# Shaping a minibinder to a copper(I)-binding protein

A histidine flanked by methionines is the landmark of this site, on a copper(I)-binding protein from Alphaproteobacteria. We approach it with a 94-residue minibinder. All the structures and binding effects here come from computation, and none has been measured in a lab.

The target: MIRLLRTALAAAILIVTPAFAHNGVIHLGPLNISGSFTRATLPNAPVGGGFLTIENTGTEADRLVSATSSAAKETQIHEMAMEGDVMKMRALADGLEIPAGETVTLAPGGFHLMFMGLNQAFVEGEKVTVTLTFEKAGTVDVELPVMTSAADAPAAGHAH

The starting binder: EDEVEFVIPASDIRRPPDDDDDDYSWRILDAALYEDDGELRVAFLFDIVDKDGKYLDRSNSVDIAVDDVDPDSDPTVRRDGDSFHVTYPRRPRQ

Here is the predicted structure of the unmutated complex.
């Protein structure tokens, strides 16, 4: 009476990179996402911004290829730059590169997220969730604390 | 190729003080095209600052329906006095 273990051939499963948060930093493979926030909006505001920092501790470049949120009809990755007296504003349709070993900051007046066609006002003290998709590291949900309408940095007690 | 220009007067954005006419300035933080229910719109996000550049309000936004704009394009924006002049490439003819 001998039971032979029939080892079933394991199907190759695409590895989904797990994400977790630690001290306000979200870890997604080699990427560390931190300093996330948005600004409170007026009632019925059609637009909001989103800001965060992405550190790539890996040896290969990655790319933020899309952003989505149930808070808005559309979310875009944007760049604002001055060229003399002219403001150039770009939707980064091909995404935003995160070079190996570098940190990319999405901040007011530079790279940022645009939430267009808001479903509700962003209310100070609440949170807005954005889903980020990276070409290599995969997909992660990031919560943006809603700060004051004049905020240009994450909360001081949370940014340390 | 032809461009589409529209003007946003500062009076639609700026909030004067209750009792006196203080110098305020405003600036566009961003402008972007998006579609809402099949309608192309331009969304704008603004700051309002005092004469020293100190932020007074950063949550102002509006959007407007637009036509004849290339939906895959980006704007250029310049300030001319109390107005913003926003320029997009014209929609390619079909």
């Amino acid at each position: 009476m001998i039971r032979l273990l029939r080892t079933a051939l394991a199907a190759a499963i695409l590895i989904v990179t797990p994400a977790f948060a630690h001290n306000g930093v979200i870890h997604l493979g080699p990427l560390n996402i931190s300093g996330s926030f948005t600004r409170a909006t007026l009632p019925n505001a059609p637009v909001g911004g989103g800001f965060l920092t992405i550190e790539n501790t890996g040896t290969e470049a990655d790319r933020l290829v899309s952003a989505t949120s149930s808070a808005a009809k559309e979310t875009q990755i944007h760049e604002m730059a001055m060229e003399g007296d002219v403001m150039k504003m770009r939707a980064l349709a091909d995404g935003l590169e995160i070079p190996a070993g570098e940190t990319v900051t999405l901040a007011p007046g530079g790279f940022h997220l645009m939430f267009m066609g808001l479903n509700q006002a962003f209310v100070e003290g609440e949170k807005v969730t954005v889903t980020l998709t990276f070409e290599k590291a995969g997909t992660v949900d990031v919560e943006l604390p809603v700060m004051t309408s004049a905020a240009d940095a994450p909360a001081a007690g949370h940014a340390h | 190729e032809d461009e589409v220009e529209f003007v946003i007067p500062a009076s639609d954005i700026r909030r004067p003080p209750d009792d006196d006419d203080d110098d305020y300035s405003w600036r566009i933080l961003d402008a972007a095209l998006y579609e809402d229910d099949g309608e192309l719109r331009v969304a704008f996000l603004f700051d309002i600052v005092d004469k020293d550049g100190k932020y007074l309000d950063r949550s102002n936004s509006v959007d407007i329906a637009v036509d004849d704009v290339d939906p895959d394009s980006d704007p250029t924006v310049r300030r001319d006095g109390d107005s913003f002049h926003v320029t997009y490439p014209r929609r390619p003819r079909q």

That histidine is the target's His78, and the binder's Asp30 hydrogen-bonds to both it and nearby His112. Binder strand 5 pairs with the target's backbone at Met87, while strand 4 lies against the target's Pro46 and Val47. Each round makes one mutation in the best design so far.

## Round 1: Val62 to Thr

Under Val62 to Thr, the binder's predicted affinity moves upward. This strand 4 position only grazes the target's Pro46, before and after. Threonine keeps valine's strand-friendly branched shape and swaps a methyl for a hydroxyl, but the contacts do not explain the gain. Thr62 is carried forward.

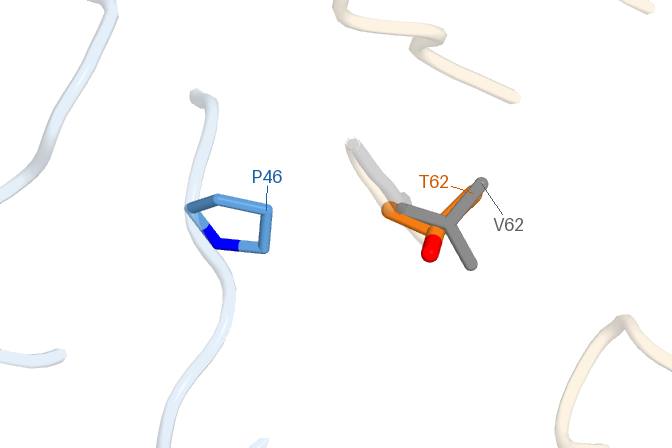
Val62 to Thr beside the target's Pro46, with the old side chain in gray, the new one in orange and the target in blue. Only one of the repeated predictions is pictured each time, with dashes for its possible hydrogen bonds; the text goes by what most predictions agree on, which may be fewer bonds.

## Round 2: Tyr55 to Val

Grafting Tyr55 to Val onto the best design so far loosens its predicted grip. The loop tyrosine brushes the target's Arg39 and Ala150, whereas valine makes no lasting contact. The binder's Arg14 also leaves the target's Leu42. Even a light touch may be worth having here, so Tyr55 stays.

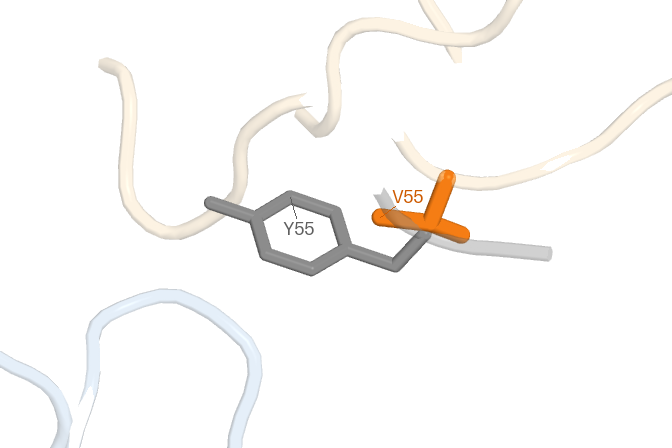
Tyr55 to Val, with the old binder overlaid on the new pose and no target residue near enough to show.

## Round 3: Leu33 to Trp

It seems that Leu33 to Trp is strongly unfavorable to predicted binding. Either residue hydrogen-bonds from the backbone of strand 2 to the target's Gln76. The damage appears elsewhere: the binder's Arg14, Ala32 and Leu45 lose the target's Leu42, Met116 and Met114, respectively. The bulky ring may disturb how the binder's strands sit. We keep Leu33.

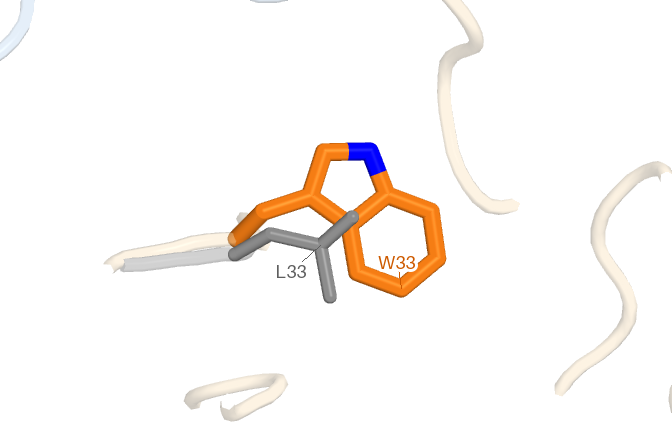
Leu33 to Trp, with no target residue close enough to draw.

## Round 4: Pro75 to Lys

With Pro75 to Lys, computed affinity drops sharply. The loop proline rests on the target's Met89. Lysine keeps that contact and adds hydrogen bonding to the Met89 backbone. However, the binder's Ser61 and Asp74 lose their hydrogen bonds to the target's Val47 and Ala91, and its Val77 slips off the target's Met87.

Proline's rigidity may hold the approach to strand 5 in register, a benefit that new contacts do not replace. Pro75 stays.

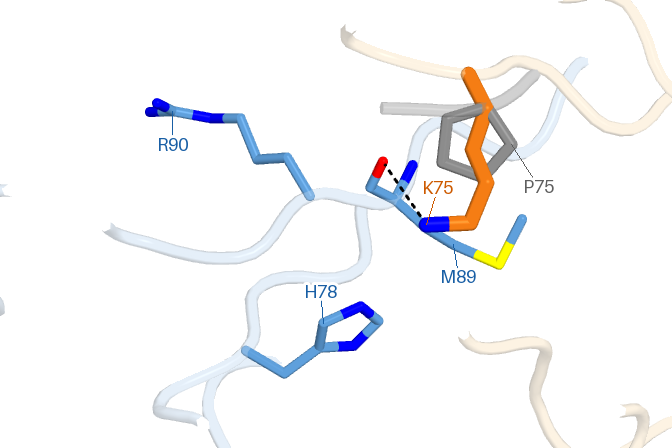
Pro75 to Lys near the target's His78, Met89 and Arg90.

## Round 5: Ala43 to Lys

Putting Ala43 to Lys into the best design so far greatly weakens its modelled hold. The strand 3 alanine touches the target's Met116, and lysine reaches Val47 as well. Meanwhile, the binder loses contacts from Leu33 to the target's Gln76, Asp36 to Lys73, and Leu45 to Met114. A long, charged side chain probably crowds this greasy patch. Alanine remains.

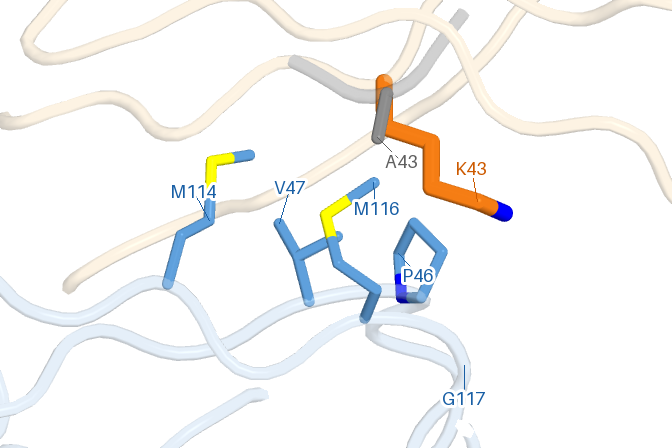
Ala43 to Lys among the target's Pro46, Val47, Met114, Met116 and Gly117.

## Round 6: Leu33 to Ile

Leu33 to Ile appears unfavorable to predicted binding. The backbone bond to the target's Gln76 survives, and the binder's Arg58 and Ser59 gain hydrogen bonds to the target's Ala150 and Ser149. Yet its Arg14 and Leu45 again lose the target's Leu42 and Met114. Isoleucine matches leucine in size but branches nearer the backbone, which suggests that shape matters. Leucine stays.

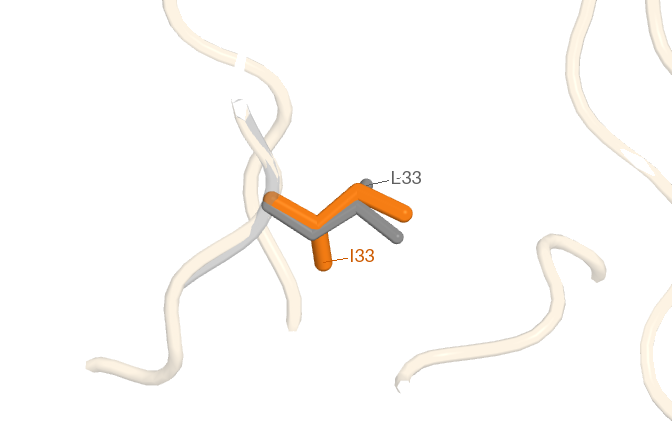
Leu33 to Ile, with no target residue within drawing range.

## Round 7: Leu33 to Val

Under Leu33 to Val, predicted affinity falls steeply. The bond to the target's Gln76 persists, but the binder's Leu45 loses the target's Met114, which the binder's Ala32 now touches.

Larger, equal-sized and smaller replacements have all broken that Leu45 contact. Leu33 may therefore work indirectly, supporting the binder's shape so that other side chains land well. We retain it.

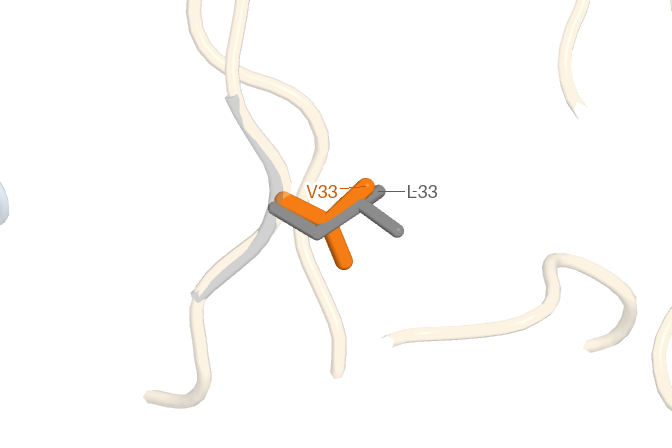
Leu33 to Val, with no target residue near enough to appear.

## Round 8: Tyr55 to Pro

Grafting Tyr55 to Pro onto the best design so far leaves its predicted grip about the same. Proline gives up tyrosine's faint contact with the target's Arg39 but settles against Ala150 and Asp152. Unlike valine, it stays in touch with this target loop, so an aromatic ring seems optional. With no gain, Tyr55 remains.

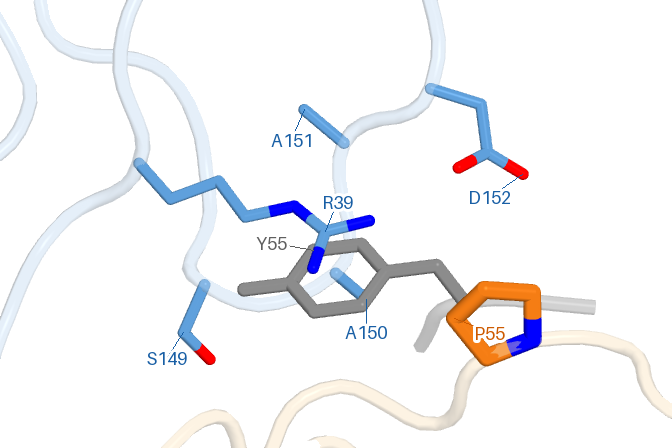
Tyr55 to Pro beside the target's Arg39 and the stretch from Ser149 to Asp152.

## Round 9: Ser61 to Leu

It seems that Ser61 to Leu makes little difference to computed binding. On strand 4, serine touches the target's Pro46 and Val47 and hydrogen-bonds to the Val47 backbone. Leucine has no hydroxyl and holds no consistent contact.

Other residues may compensate: the binder's Tyr34 shifts from the target's Met116 to Pro46, while its Ala43 and Thr62 pick up the target's Val47 and Leu42. Ser61 is kept.

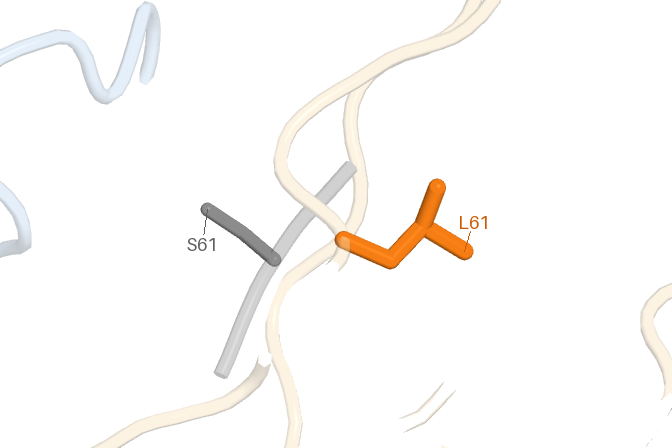
Ser61 to Leu, with the old binder superimposed on the new pose and no target residue close enough to draw.

## Round 10: Thr76 to Trp

With Thr76 to Trp, modelled affinity moves downward. From strand 5, both side chains lie against the target's Val86 and Lys88, so the large ring finds no new partner. The binder's Leu45 loses the target's Met114, and its Ala32 moves from the target's Met116 to Met114. The bulk may nudge the binder out of its seat. Threonine stays.

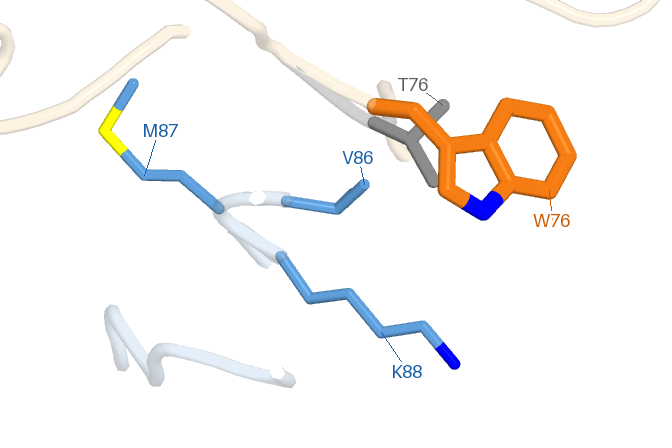
Thr76 to Trp against the target's Val86, Met87 and Lys88.

## Round 11: Arg58 to Pro

Adding Arg58 to Pro to the best design so far tightens its predicted grip. The loop arginine has no regular partner on the target, whereas proline nestles against Ala40, Thr41 and Leu42. Next door, the binder's Asp57 gains hydrogen bonds to the backbone of the target's Thr148 and Ser149, although its Ser61 no longer leans on the target's Val47.

Proline plausibly supplies a compact nonpolar surface while stiffening the loop in a useful shape. Pro58 joins Thr62 in the best design so far.

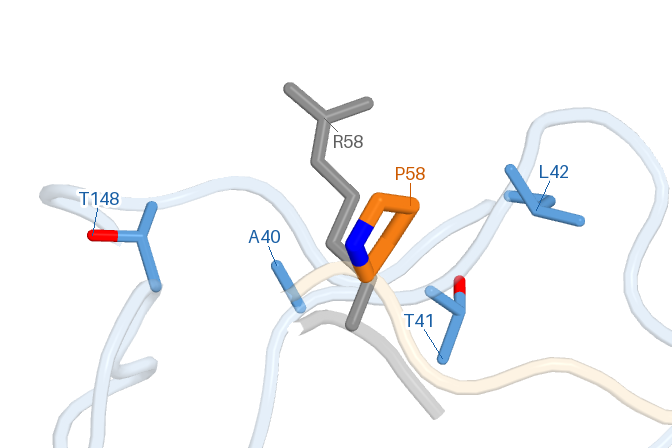
Arg58 to Pro next to the target's Ala40, Thr41, Leu42 and Thr148.

## Round 12: Thr76 to Asp

Thr76 to Asp looks inconsequential for predicted binding. Aspartate keeps threonine's contacts with the target's Val86 and Lys88 and forms a salt bridge to the lysine. The binder's Pro75 also gains a backbone hydrogen bond with the target's Met89. The cost of stripping water from the charges may offset these additions. Compact residues seem to fit here better than tryptophan, and Thr76 remains.

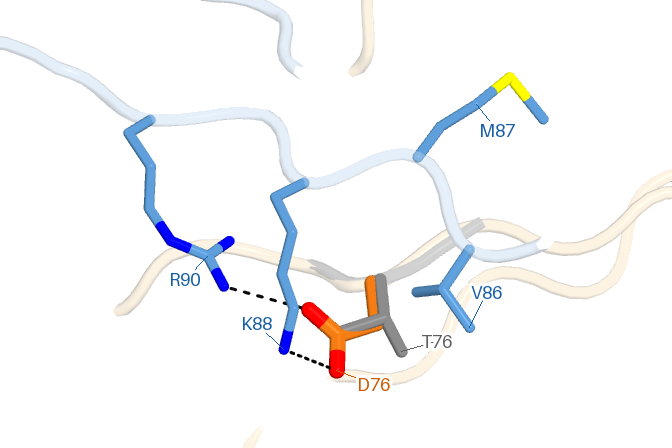
Thr76 to Asp near the target's Val86, Met87, Lys88 and Arg90.

## Round 13: Tyr55 to Trp

Under Tyr55 to Trp, computed affinity hardly moves. With Pro58 in place, tyrosine now sits against the target's Arg39, Pro108 and Ala150. Tryptophan leaves Pro108 but spreads across Phe37, Arg39, Met147 through Ala150, and Ala153, with a backbone hydrogen bond to Ala150. The binder's Asp57 loses its bond to the target's Ser149, which may cancel the benefit of the wider footprint. We keep tyrosine.

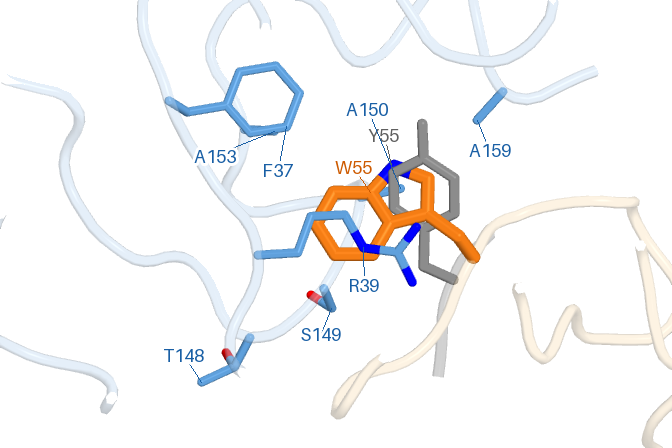
Tyr55 to Trp among the target's Phe37, Arg39, Thr148, Ser149, Ala150 and Ala153.

## Round 14: Ile28 to Asn

Grafting Ile28 to Asn onto the best design so far loosens its modelled grip. The strand 2 isoleucine lies against the target's Met87 and Met89, while asparagine leaves both for Gly109. The binder's Leu45, Tyr55 and Asp57 also lose contacts with the target's Met114, Arg39 and Thr148, respectively. A polar amide is probably a poor partner for greasy methionines. Ile28 stays.

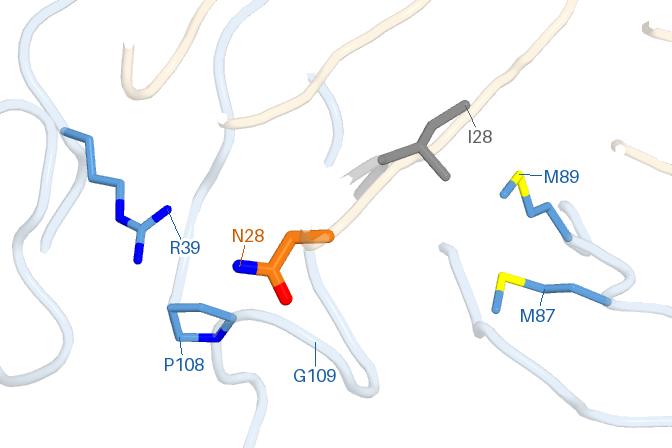
Ile28 to Asn near the target's Arg39, Met87, Met89, Pro108 and Gly109.

## Round 15: Tyr55 to Val

It seems that Tyr55 to Val, now alongside Pro58, is again unfavorable to predicted binding. Valine keeps none of tyrosine's contacts with the target's Arg39, Pro108 and Ala150. The binder's Asp57 and Pro58 also lose the target's Thr148 and Ala40, though its Ser59 finds the target's Ser149. Tyrosine, proline and tryptophan all reach Ala150, so valine's failure to do so may explain the loss. Tyr55 is retained.

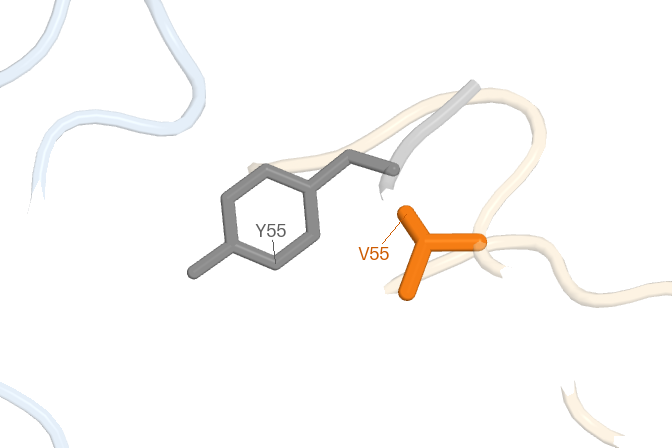
Tyr55 to Val, with the old binder laid over the new pose and no target residue within drawing range.

## What this target wants

The best design overall carries Val62 to Thr and Arg58 to Pro. It is predicted to bind better than the starting binder, and its interface is modelled with confidence.

The final binder: EDEVEFVIPASDIRRPPDDDDDDYSWRILDAALYEDDGELRVAFLFDIVDKDGKYLDPSNSTDIAVDDVDPDSDPTVRRDGDSFHVTYPRRPRQ

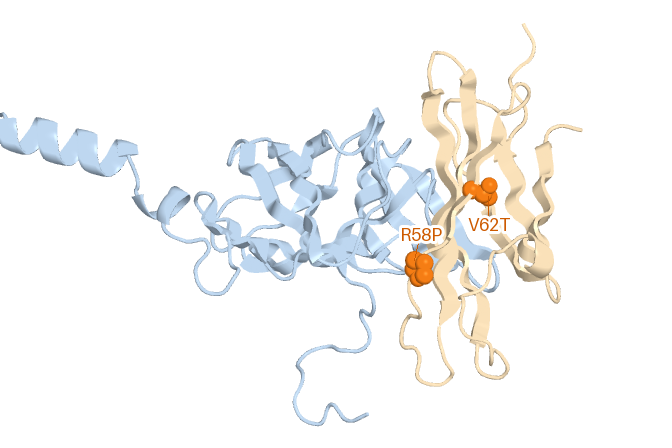
The final complex, with the target in pale blue, the binder in pale orange and the changed side chains as orange spheres.

The predictions favor nonpolar cover for the target's methionines. The binder's Ile28 and Val77 meet Met87 and Met89, its Pro75 meets Met89, and its Leu45 meets Met114. Its acidic Asp30, Asp36 and Asp47 engage the target's histidine pair, Lys73 and Arg39, respectively, though no round tests them.

Along the binder's loop, the models prefer proline at 58, with Asp57 bonding to the target's backbone and a residue at 55 that reaches the target's Ala150. They also favor leucine at 33, a small side chain at 43, proline at 75, a compact residue at 76 and, for unclear reasons, threonine at 62.

They argue against lysine at binder positions 43 or 75, asparagine at 28, valine at 55, tryptophan at 76, and tryptophan, isoleucine or valine at 33. In these predictions, a new contact seldom pays when established ones are lost elsewhere.